# Mutating a nanobody against Ribonuclease D

An isoleucine on a helix of *Haemophilus influenzae* Ribonuclease D sits amid the framework and loop side chains of a 123-residue nanobody. The target sequence may represent just one domain of the protein. All structures and binding changes here are computational predictions, not observations.

Target: MIKECQNPPHFRVIADNAALLEVCNLAQQKSAVALDTEFMRVSTYFPKLGLIQLYDGERVSLIDPLAITDFSPFIALLANPKVLKSLTFL

Starting nanobody: QVQLVETGGGLVQAGGSLRLSCAASGSISDVDFLGWFRQAPGKEREFVATIRRSTDSIYYADSVKGRFTISRDNGKNMVYLQMHSLKPEDTAIYYCAAIDLGLGGGGPIQVYWGQGTQVTVSS

Computed backbone of the complex, before any changes:
């Protein structure tokens, strides 16, 4: 399932509050999303930076928690019972 | 492995005040956000307020800004919601929530909920 998303995968880096609001609003329209925390290395294989990976069935968004100051849209997504959250990526 | 217990709900006149408390236990040191949500009859659960543990950044829903204050007590693992100027539309079951984003390198994203406490605001 997860390895056959849109190819090439379109990664969006979400590094400000407005972008987070937009992504979370779109995700709330889906019946399910997939969430995970990814660690990436700097220089050769991304830094050891903890990112939240959100897949809404169409787009992959990499949310930088250090760049976000208003998490309320993401918290609302997590709390929305109409959207199933899959917390396993393998 | 986080358990949350809310107390402090009740019946109050419009314009009145209540203070909700949430006792947190278990693996609380890995929690990234503590907060309050509410669910009015016939409505979906909605965000009220959160505090981010790493930065103490606080966010409120627009409908409660200036009337509600979230706070926490580091020594007792308590989260509070002080509510002032209560309105009938604040009537709801209030839920404490704890969110572990897994950013410390441990485990998946987890959301923990309390059982809720009823707040009823009469006109």
């Amino acid at each position: 399932m997860i390895k056959e998303c849109q190819n090439p995968p379109h990664f969006r880096v979400i590094a400000d509050n407005a972008a987070l609001l937009e992504v979370c609003n779109l995700a709330q329209q889906k019946s399910a999303v997939a969430l995970d925390t990814e660690f990436m290395r700097v220089s050769t294989y991304f830094p050891k930076l903890g990112l939240i990976q959100l897949y809404d069935g169409e787009r992959v968004s990499l949310i930088d928690p250090l760049a976000i100051t208003d998490f309320s849209p993401f918290i609302a997504l997590l709390a929305n019972p109409k959207v199933l959250k899959s917390l396993t990526f393998l | 492995q986080v358990q949350l217990v809310e107390t402090g709900g009740g019946l109050v006149q419009a314009g009145g005040s209540l203070r909700l408390s949430c006792a947190a236990s278990g693996s609380i040191s890995d929690v990234d956000f503590l907060g309050w949500f509410r669910q009015a009859p016939g409505k979906e659960r909605e965000f009220v307020a959160t505090i981010r543990r790493s930065t103490d950044s606080i966010y409120y829903a627009d409908s409660v800004k200036g009337r509600f204050t979230i706070s926490r007590d580091n020594g007792k693992n308590m989260v509070y919601l002080q509510m002032h100027s209560l309105k009938p539309e604040d009537t709801a079951i209030y839920y404490c929530a704890a969110i572990d984003l897994g950013l410390g390198g441990g485990g998946p994203i987890q959301v923990y909920w309390g059982q809720g406490t009823q707040v009823t605001v009469s006109s």

Numbering runs sequentially along each chain, without an antibody scheme. The isoleucine is target I75, contacted by binder F33, F37, T50 and I99. CDR2 meets the preceding target loop, while CDR3 reaches the neighboring strands.

## S54G

Binder S54, in CDR2, has no lasting target contact. Here's what S54G is predicted to do: it leaves affinity about the same. Glycine makes no steady contact either, and the starting design stays.

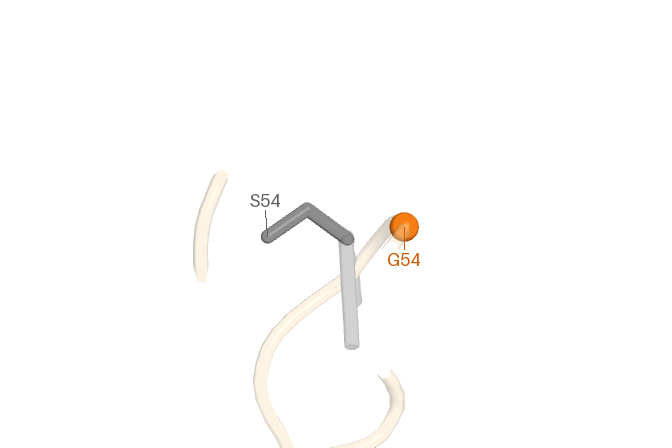
Binder S54G, with no target residue near enough to draw; close-ups show old side chains in gray, new ones in orange and target residues in blue. The close-ups each come from a single predicted structure, whose polar contacts are dashed; the discussion ignores those that don't recur across predictions.

## V111I

Binder V111, in CDR3, rests against target L78. Compared with the starting design, V111I is predicted to bind better. Isoleucine meets target A79 instead, while binder L101 gains target F71 and binder P108 gains target L87. The extra carbon probably fills out the hydrophobic contact with the helix. V111I is kept.

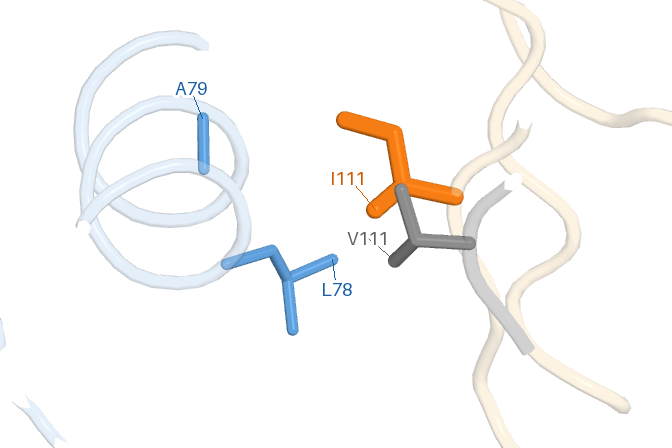
Binder V111I with target L78 and A79.

## R52L

Binder R52, in CDR2, hydrogen-bonds to the backbone of target P65 and I68 and lies against target F71. Under R52L, predicted affinity drops sharply. The mutant cannot be placed reliably on the target, plausibly because leucine lacks arginine's reach and hydrogen-bond donors. R52 stays.

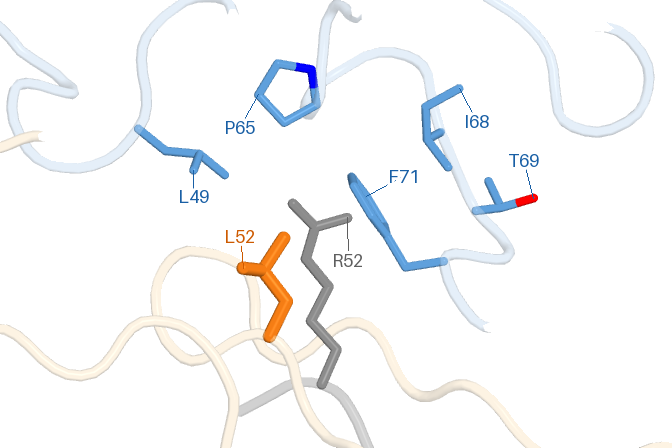
Binder R52L with target L49, P65, I68, T69 and F71.

## F33W

Binder F33, in CDR1, contacts target F71 and I75. The predicted effect of F33W is much weaker binding. No dependable complex emerges, so crowding by the larger ring is only a guess. F33 stays.

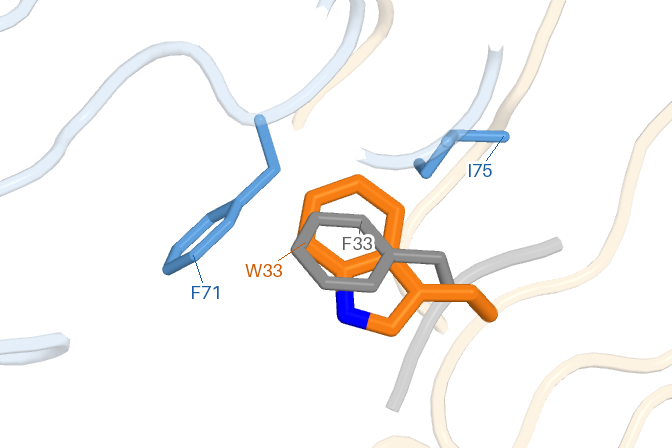
Binder F33W with target F71 and I75.

## S57D

Binder S57, in CDR2, grazes target T69. Against the best design so far, S57D comes out better in predicted binding. Aspartate also only brushes T69, so the contacts do not explain the gain. S57D is carried forward.

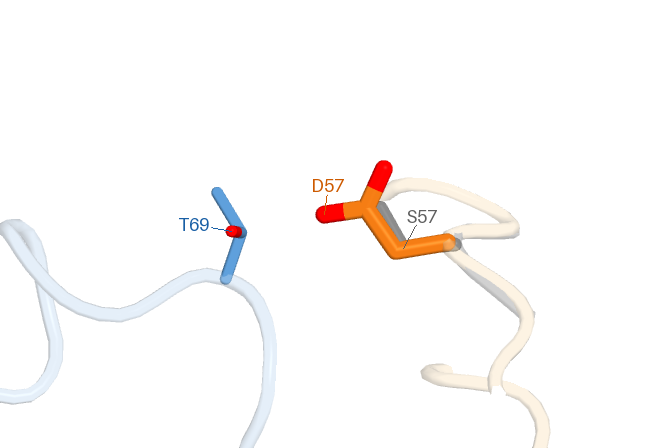
Binder S57D with target T69.

## G102E

Binder G102, in CDR3, lightly touches target T37 and F39. With G102E, modelled affinity falls steeply. Glutamate only skims T37. Binder L101 loses its backbone hydrogen bond to T37 and its contact with target F71, and binder L103 trades target G50 for I52. The loop may need glycine's small size or flexibility, and G102 stays.

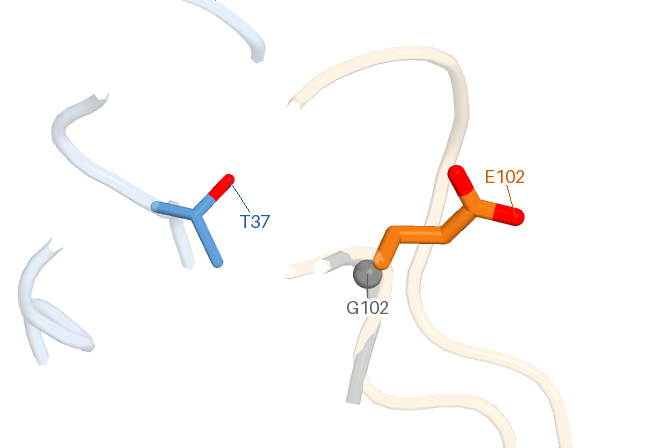
Binder G102E with target T37.

## T50W

Binder T50, in CDR2, touches target I75. T50W is predicted to leave affinity roughly unchanged. Tryptophan spreads across target D70, F71, S72 and I75 and hydrogen-bonds to S72, while binder I99 gains target L78. However, binder E44 loses its packing against target K82, and binder L101 loses target F71. Gains and losses may cancel. T50 stays.

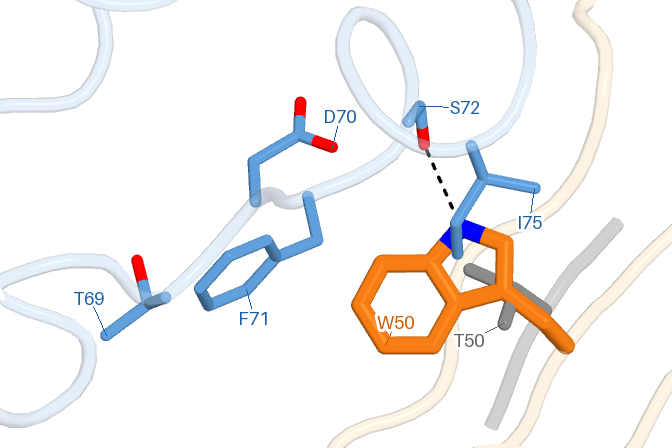
Binder T50W with target T69, D70, F71, S72 and I75.

## Y59N

Binder Y59, in CDR2, hydrogen-bonds to target T69 and lies against both T69 and D70. Y59N is predicted to bind better than the best design so far. Asparagine bonds to the T69 backbone and touches D70, and binder D57 now settles against T69. A compact polar group may let the loops fit more closely. Y59N is kept.

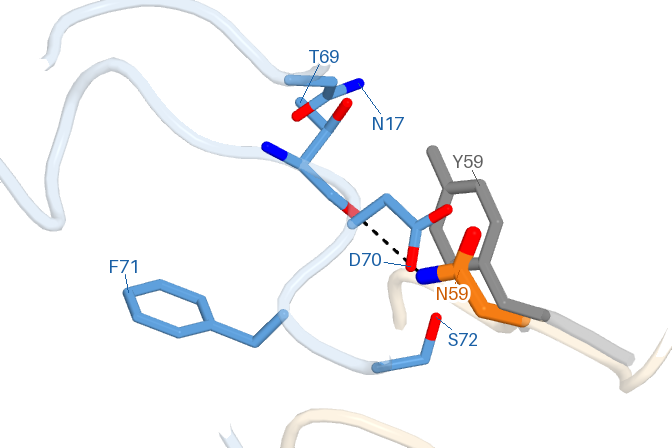
Binder Y59N with target N17, T69, D70, F71 and S72.

## N59P

Binder N59 now supplies that backbone hydrogen bond and the contact with target D70. Under N59P, computed affinity moves downward. Proline touches target D70 and S72 but cannot donate a hydrogen bond, a likely cause of the decline. Binder I111 also loses target L78 and A79, though binder P108 gains target L87. N59 stays.

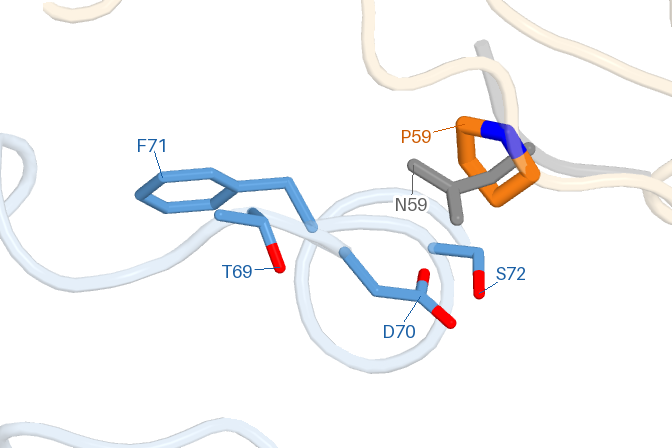
Binder N59P with target T69, D70, F71 and S72.

## N59L

Leucine is close in size to binder N59, which meets target T69 and D70. Here's what N59L does in the prediction: it lowers affinity greatly. The D70 contact survives without the hydrogen bond, while binder T50 loses target I75 and binder D57 loses T69. Polarity therefore seems to matter beyond size, and N59 stays.

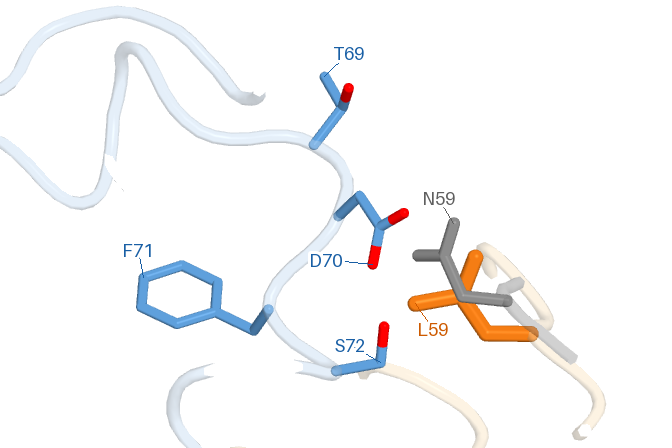
Binder N59L with target T69, D70, F71 and S72.

## I111W

In the best design so far, binder I111 contacts both target L78 and A79. Against that design, I111W is predicted to bind far worse. Tryptophan keeps both partners and binder I109 gains target T37, but binder L101 loses target I52 and binder W113 loses A79. The bulky ring probably displaces its neighbors. I111 stays.

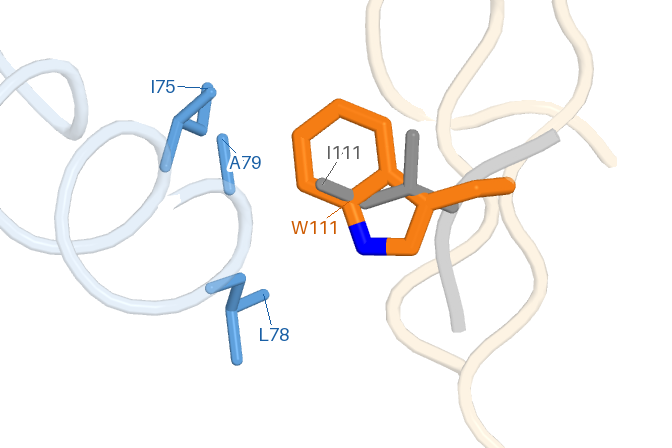
Binder I111W with target I75, L78 and A79.

## D57I

Binder D57 rests against target T69. Under D57I, predicted affinity hardly moves. Isoleucine keeps that contact, although binder T50 loses target I75 and binder R52 loses target F71. Negative charge thus seems unnecessary here. D57 stays.

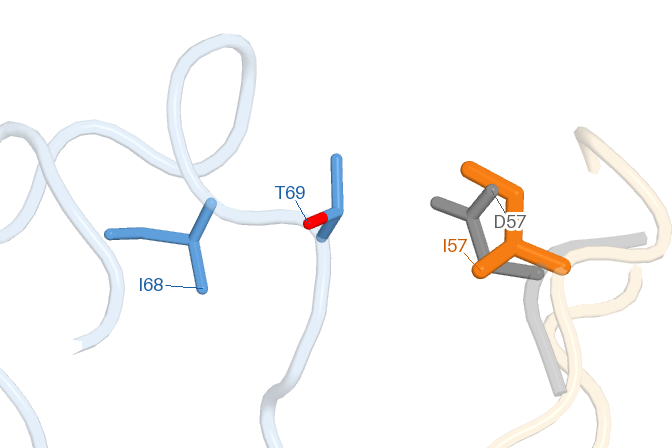
Binder D57I with target I68 and T69.

## I111Q

Binder I111 offers a nonpolar surface to target L78 and A79. I111Q is predicted to lower affinity. Glutamine touches L78 and hydrogen-bonds to its backbone but loses A79, while binder F37 gains target A76. The new bond apparently cannot replace a snug hydrophobic fit. I111 stays.

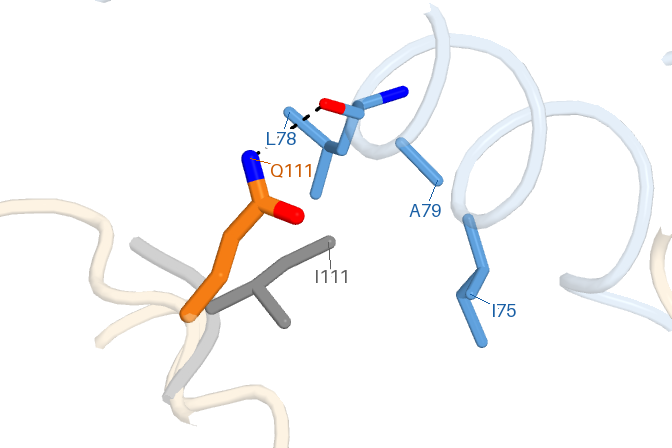
Binder I111Q with target I75, L78 and A79.

## I109H

Binder I109, in CDR3, contacts target D36 and L78. Relative to the best design so far, I109H is worse in modelled binding. Histidine adds target L35 and F74, but binder L101 loses its backbone hydrogen bond to target T37. As with G102E, disturbing that bond may be costly. I109 stays.

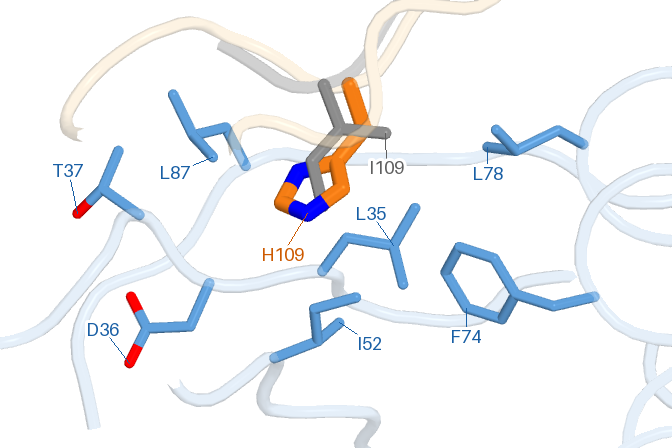
Binder I109H with target L35, D36, T37, I52, F74, L78 and L87.

## F33V

The ring of binder F33 lies against target F71 and I75. With F33V, computed affinity falls a long way. Valine still touches both, and binder I109 gains target F74, but binder F37 and I111 lose target A79 and binder T50 loses I75. Valine may be too small to support the surrounding interface. F33 stays.

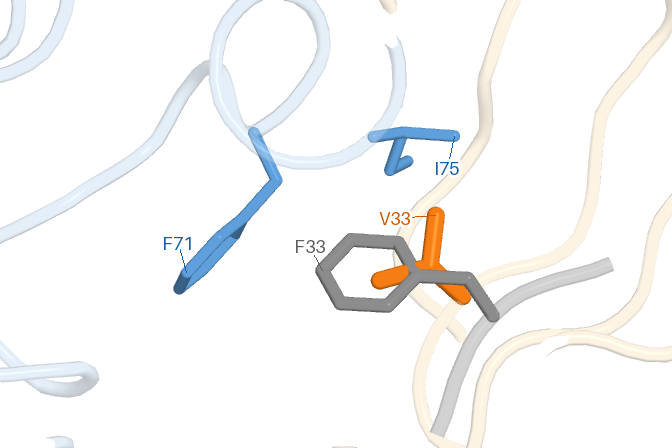
Binder F33V with target F71 and I75.

## T50R

Binder T50 sits against target I75. The predicted result of T50R is far lower affinity, and the mutant's position on the target is uncertain. Since tryptophan is tolerated, positive charge beside a hydrophobic patch is a likelier problem than bulk. T50 stays.

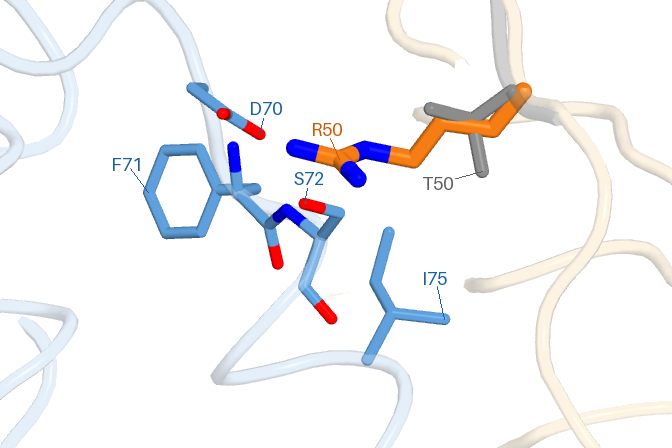
Binder T50R, laid onto the earlier design's pose, with target D70, F71, S72 and I75.

## F33Y

F33Y adds a hydroxyl to the binder ring that meets target F71 and I75. This mutant is predicted to bind worse than the best design so far. Tyrosine keeps both contacts, and binder P108 and I109 gain target L87 and F74, respectively. Yet binder T50 loses I75 and binder R52 loses F71. The hydroxyl may fit poorly in these nonpolar surroundings. F33 stays.

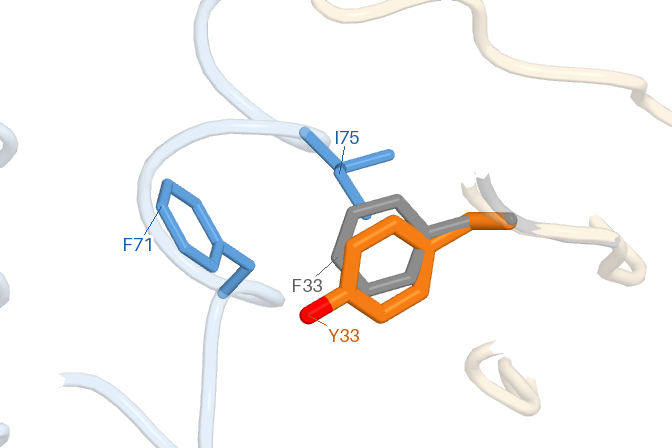
Binder F33Y with target F71 and I75.

## R52L with D57 and N59 present

Binder R52 still bonds to the backbone of target P65 and I68 and touches target F71. Under R52L, predicted affinity again moves far downward, with no trustworthy placement of the mutant. The CDR2 mutations gained meanwhile apparently cannot compensate, and R52 stays.

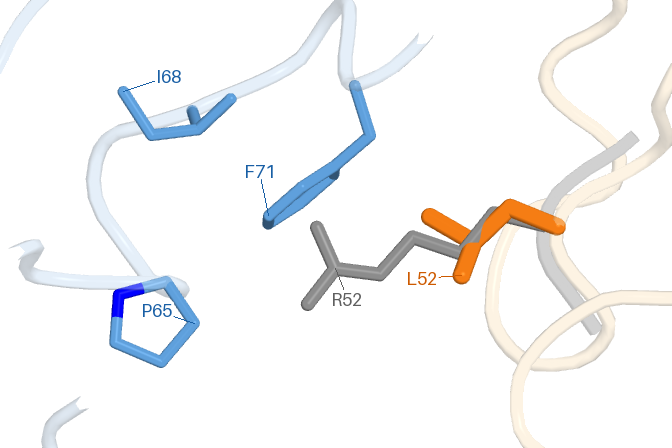
Binder R52L with target P65, I68 and F71.

## The resulting design

The best design overall carries S57D, Y59N and V111I. It is predicted to bind far better than the start, with a confidently modelled interface.

Final nanobody: QVQLVETGGGLVQAGGSLRLSCAASGSISDVDFLGWFRQAPGKEREFVATIRRSTDDINYADSVKGRFTISRDNGKNMVYLQMHSLKPEDTAIYYCAAIDLGLGGGGPIQIYWGQGTQVTVSS

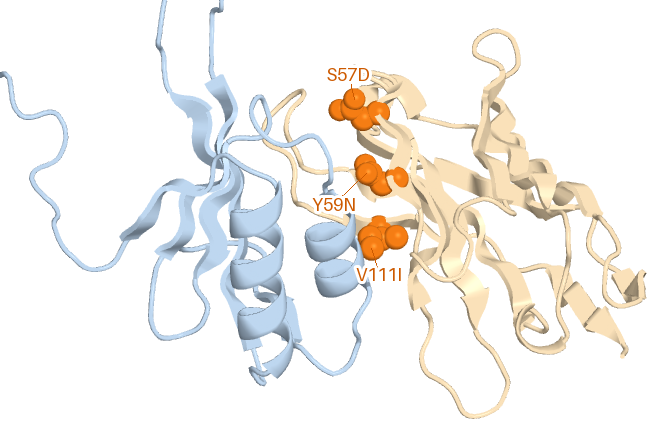
The final complex, with the target pale blue, the binder pale orange and side chains that differ from the start as orange spheres.

## What this target wants

On the hydrophobic helix, the predictions favor nonpolar side chains of well-matched size. Binder F33 suits target F71 and I75 better than tryptophan, valine or tyrosine. Binder I111 suits target L78 and A79 better than valine, tryptophan or glutamine. Binder position 50 accepts threonine or tryptophan, but arginine is disfavored.

Along the target loop, they favor hydrogen bonds to the backbone: binder R52 to target P65 and I68, and binder N59 to target T69. Avoid leucine at either position and proline at 59. Binder position 57 takes aspartate or isoleucine about equally, and 54 tolerates glycine.

At the strands, they favor binder G102 over glutamate and I109 over histidine, preserving the backbone bond from binder L101 to target T37. The binder's framework contacts through F37, F47 and W113, and its E44 salt bridge to target K82, are present in the final model, but those residues remain untested. Extra contacts at a mutated position do not ensure a predicted gain, especially when neighboring contacts are lost.